Designing an antibody against a Methanocella winged helix protein

The target is an ArnR1-like winged helix-turn-helix domain-containing protein from Methanocella.

Its sequence, whose residues carry no prefix below: MPMEILKTISYAGTMEVLASVVKGPKRFSDIMFETKLNPGILNRVLKTLITNGILEKCPNDEGYKLTEKGVKVSVYILKILEVSNANETPENLKLIKAMTLNLEQARNSISA

The starting antibody Fv, with heavy (H:) and light (L:) chains each numbered sequentially: VH: QVQLQESGPGLVKPSETLSLTCTVSGFYSSSYMDHWVRQAPGKGLEWLGVIKSSGRTYYNTPFTSRLTISVDTSKNQFSLKLSSVTAADTAVYYCARQDETVVDHWGQGTLVTVSS VL: EIVLTQSPDFQSVTPKEKVTITCRASQSVGDDLHWYQQKPDQSPKLLIKHASELVSGIPSRFSGSGSGTDFTLTINSLEAEDAATYYCQQFQSKRRTFGQGTKLEIK

All structures and binding effects described here come from computation, not measurement.

Would L:R96->Y, replacing an arginine that only grazes the target's P39, make the binder better? Probably not; it looks far worse, and the model finds no convincing pose. So slight a contact does not explain so large a loss.

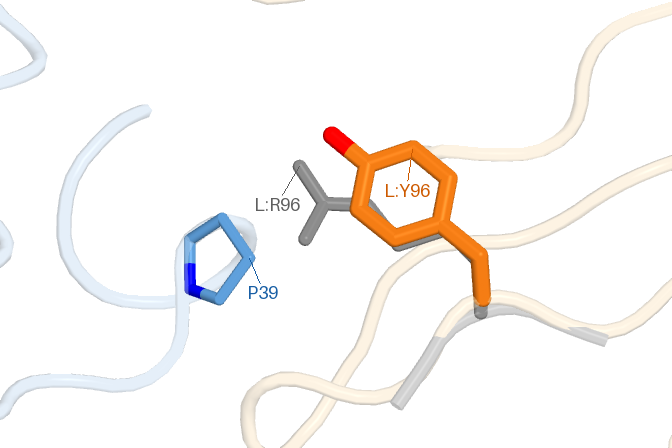
L:R96->Y near P39, overlaid on the baseline pose, with the old side chain gray, the new one orange and target residues blue. Dashes in these pictures mark polar contacts in a single prediction; a bond that most other predictions lack is treated as absent in the text.

H:T101 rests against F28 and N43, while L:Q92 shares a backbone hydrogen bond with G40. Would swapping the baseline for the H:T101->S + L:Q92->E mutant improve our hit? No, a large setback is predicted, with no reliable docking. Either the lost methyl group or the added negative charge could be responsible.

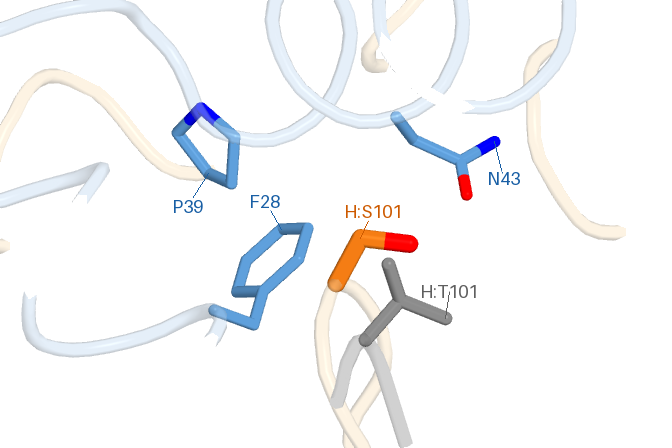
H:T101->S beside the target's F28, P39 and N43.

H:Y58 lies against M32 and F33, and L:K94 hydrogen-bonds to N38 and the backbone of K36. Does binding survive H:Y58->N + L:K94->A intact? No, it is predicted to weaken sharply, leaving the pose uncertain. Both side chains shrink, which plausibly strips away packing and polar contacts together.

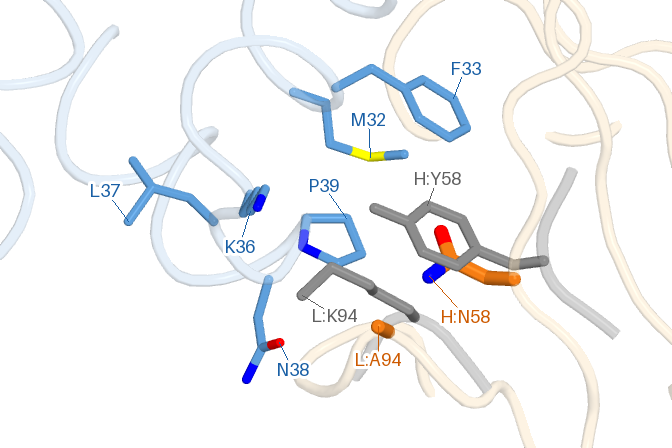
H:Y58->N + L:K94->A with the target's M32, F33 and K36 through P39.

H:R56 leans on F33, and L:R96 brushes P39. With H:R56->W + L:R96->I, would the binder hold on more firmly? No, much less firmly in the model, which cannot place it with confidence. Losing L:R96 is again a suspect, though the bulky tryptophan may also hurt.

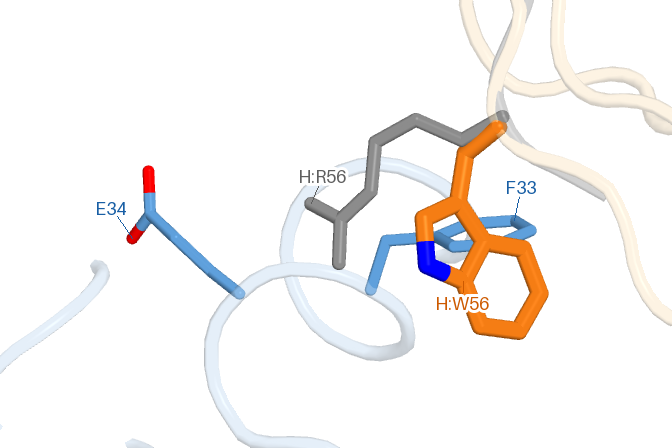
H:R56->W near the target's F33 and E34, overlaid on the baseline pose.

H:E100 forms a salt bridge with K57, hydrogen-bonds to Y64 and touches the rings of F28 and Y64. Would H:E100->K make the binder better? Probably not; it looks much worse, and no clear pose emerges. Reversing the charge likely turns attraction to K57 into repulsion.

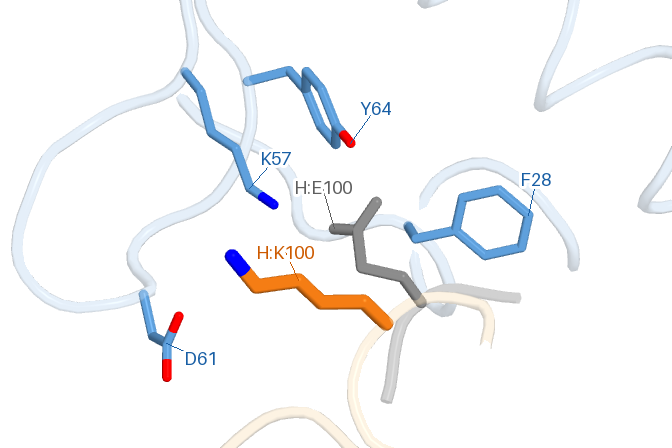
H:E100->K among the target's F28, K57, D61 and Y64, overlaid on the baseline pose.

L:G30 has no lasting target contact, while L:K94 engages K36 and N38. Would moving to L:G30->Y + L:K94->Q improve our hit? Yes, an improvement is predicted, and this mutant becomes the baseline. L:Y30 settles against R44, while L:Q94 touches P39 and makes backbone-mediated hydrogen bonds with L37 and N38. An aromatic ring suits arginine's flat charged group, and glutamine's amide can both donate and accept hydrogen bonds along a loop, so either change could supply the gain.

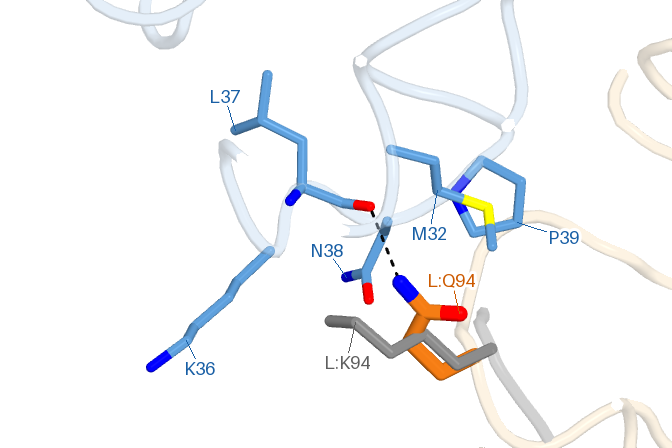
L:K94->Q beside the target's M32 and K36 through P39.

H:M33 nestles among F28, S29, M32 and F33, whereas L:R96 hardly reaches P39. Does binding come through H:M33->L + L:R96->M intact? No, computed binding falls steeply, with no dependable pose. Every mutant lacking L:R96 has fared badly, hinting at a role beyond direct contact, although this pair does not separate the two changes.

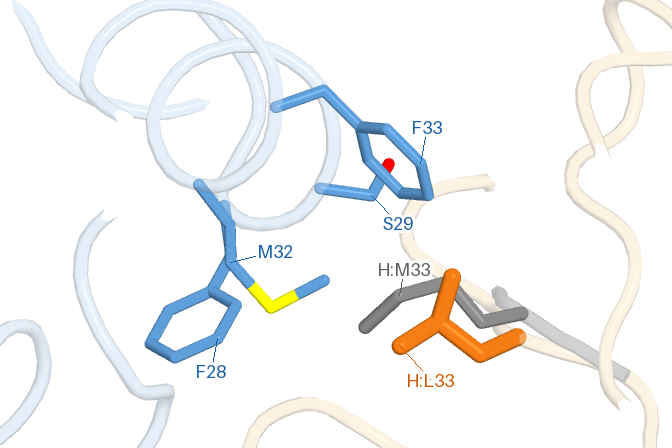
H:M33->L among the target's F28, S29, M32 and F33.

In the baseline, L:F91 presses on G40, and their backbones share a hydrogen bond. Would L:F91->W give a firmer hold? No, the expected hold is far looser and the placement doubtful. Glycine allows a very close approach, which may leave no room for a larger ring.

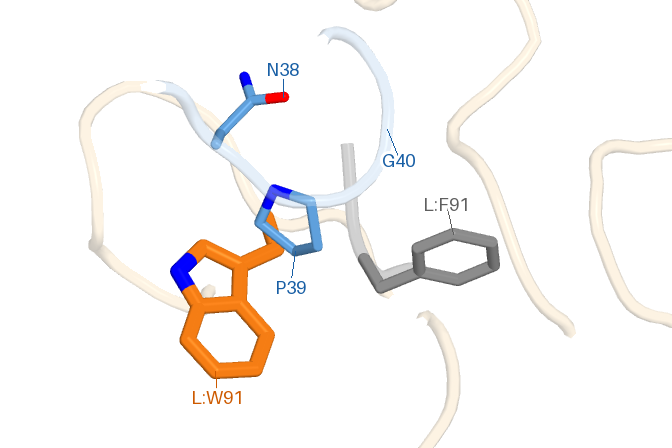
L:F91->W next to the target's N38, P39 and G40.

Would H:D99->Y, replacing an aspartate with no consistent target contact, make the binder better? Probably, yes, and the change joins the baseline. H:Y99 lies against D61 and hydrogen-bonds to it. Elsewhere, H:S31 gains hydrogen bonds to R27 and D61, and H:S30 a backbone one with S29. Trading a negative charge for a longer hydrogen-bond donor seems to suit the acidic D61 and may help seat the neighboring loop.

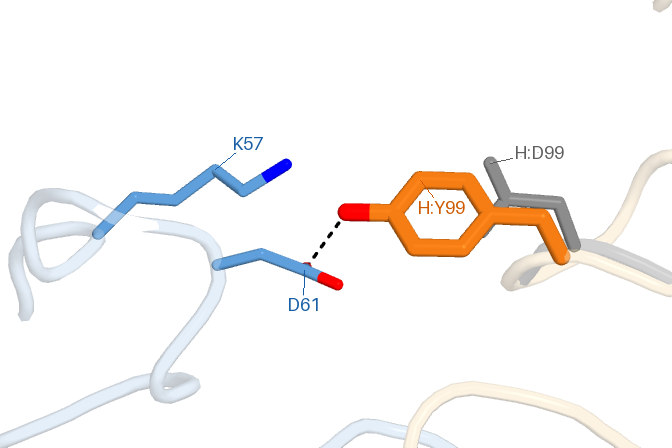
H:D99->Y with the target's K57 and D61.

H:R56 touches F33, and H:Y99 bonds to D61. Would trading the baseline for H:R56->K + H:Y99->V improve our hit? No, the prediction is a major setback. H:K56 still touches F33, but H:V99 has no stable partner. The recently gained serine bonds disappear, though H:S30 finds R27, and H:K52 comes close to that arginine's like charge. The contacts point mainly to valine, which is short and has no polar tip.

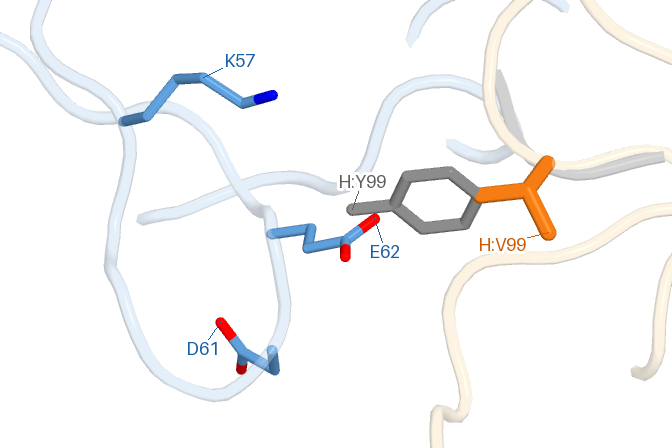
H:Y99->V near the target's K57, D61 and E62.

H:K52 forms a salt bridge with D30 while touching S29 and F33, and H:E100 pairs with K57 and Y64. Does binding survive H:K52->H + H:E100->M intact? No, it weakens greatly in the model. H:H52 keeps the packing and H:M100 touches F28, but both salt bridges and the Y64 hydrogen bond vanish. The serine bonds also rearrange, and H:R56 nears the similarly charged K36. Packing alone apparently cannot replace the charge pairs.

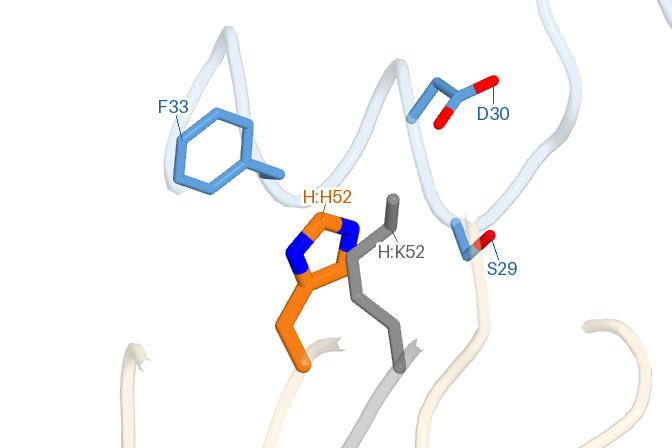
H:K52->H beside the target's S29, D30 and F33.

H:Y32 skims S29, and L:F91 sits against G40. With H:Y32->W + L:F91->V, would the binder grip more firmly? No, far less firmly by prediction, and without a credible pose. Position L:91 may need something close to phenylalanine's size, though the added bulk at H:32 could also be to blame.

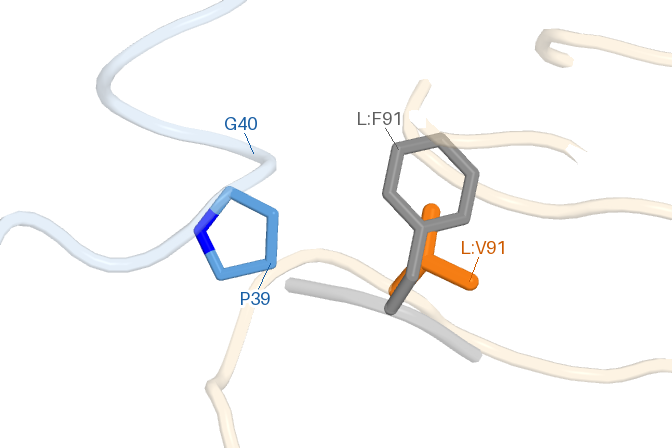
L:F91->V with the target's P39 and G40.

Would H:E100->F, replacing the glutamate that meets F28, K57 and Y64, make the binder better? Probably not; it looks far worse, and its position on the target is unresolved. Despite the aromatic neighbors, this site seems to need the carboxylate, which lysine, methionine and phenylalanine all lack.

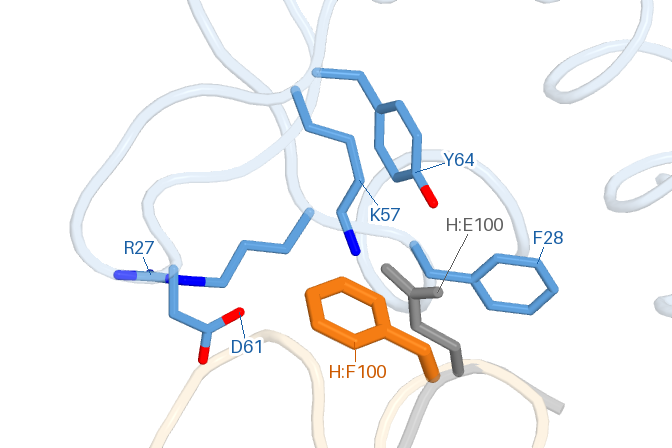
H:E100->F among the target's R27, F28, K57, D61 and Y64, overlaid on the baseline pose.

H:M33 contacts F28, S29, M32 and F33, while L:Q92 now only brushes N38 through I41 and R44. Would switching to H:M33->L + L:Q92->T improve our hit? Yes, it is a computed improvement, and both changes enter the baseline. H:L33 keeps all those partners but F28, L:T92 remains peripheral, and L:F91 gains packing against P39. That packing may help, but neither change can be credited alone. Leucine is tolerated here, which casts more suspicion on L:R96->M in the earlier pairing.

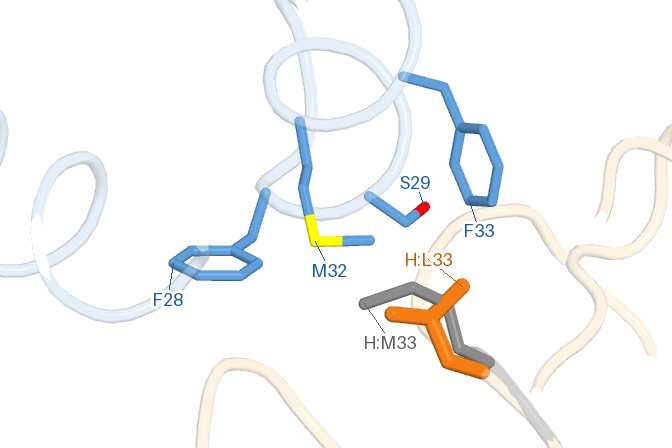
H:M33->L against the target's F28, S29, M32 and F33.

H:K52 bridges to D30 and touches S29 and F33, while L:Q94 bonds with L37 and N38 and contacts M32 and P39. Does binding stay intact after H:K52->N + L:Q94->L? No, it is expected to drop substantially. H:N52 retains only F33, and L:L94 only M32 and P39. A new backbone hydrogen bond between L:T92 and N38 seems too little to offset the lost polar contacts.

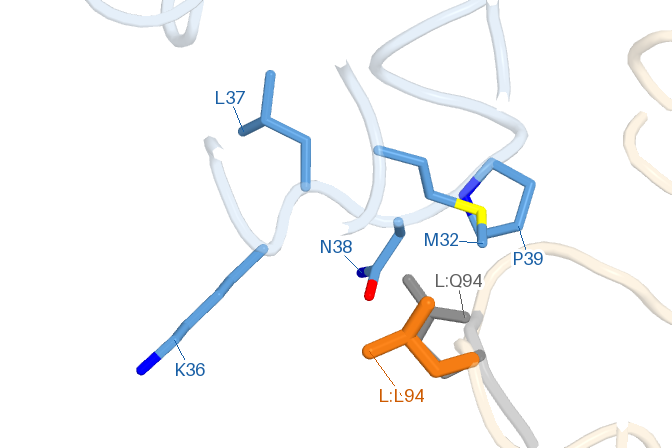
L:Q94->L beside the target's M32 and K36 through P39.

Would H:K52->L alone, replacing the lysine that meets S29, D30 and F33, give a firmer hold? No, the modelled hold is much weaker. Leucine lies against M32 and F33, and H:S54 and H:R56 gain contacts with F33. However, the salt bridge is gone, along with serine hydrogen bonds to R27, S29 and D61. All the replacements tried at H:52 lose the pairing with D30, suggesting that charge matters more here than extra hydrophobic contact.

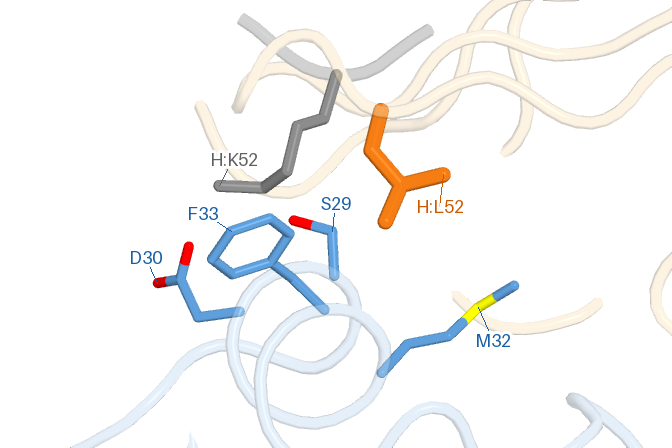
H:K52->L among the target's S29, D30, M32 and F33.

The best design overall carries H:M33->L + H:D99->Y + L:G30->Y + L:Q92->T + L:K94->Q. It is predicted to be far better than the start, with moderate confidence in its interface.

Its sequence: VH: QVQLQESGPGLVKPSETLSLTCTVSGFYSSSYLDHWVRQAPGKGLEWLGVIKSSGRTYYNTPFTSRLTISVDTSKNQFSLKLSSVTAADTAVYYCARQYETVVDHWGQGTLVTVSS VL: EIVLTQSPDFQSVTPKEKVTITCRASQSVYDDLHWYQQKPDQSPKLLIKHASELVSGIPSRFSGSGSGTDFTLTINSLEAEDAATYYCQQFTSQRRTFGQGTKLEIK

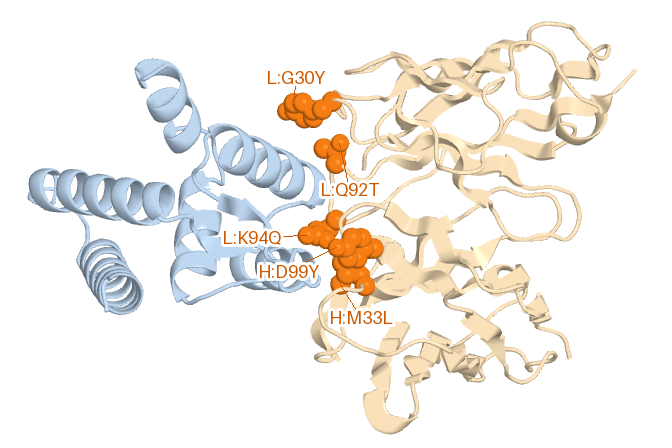
The final complex, with the target pale blue, the binder pale orange and side chains that differ from the start as orange spheres.

Against this target, the predictions favor matched charges around a hydrophobic patch. Lysine at H:52 pairs with D30 and glutamate at H:100 with K57, while the untested L:D32 pairs with R44. H:L33, H:R56, H:Y58 and H:T101 together cover the patch formed by F28, M32 and F33. Tyrosine at H:99 offers D61 both packing and a hydrogen bond, with H:S30 and H:S31 adding polar contacts nearby.

On the light chain, they favor phenylalanine at L:91 against P39 and G40, and, as a pair, tyrosine at L:30 on R44 with glutamine at L:94 along L37 and N38. Threonine at L:92 does well alongside leucine at H:33. The predictions argue against giving up the heavy-chain salt bridges for hydrophobic bulk, resizing L:F91, or replacing L:R96, which appears to matter despite scarcely meeting the target.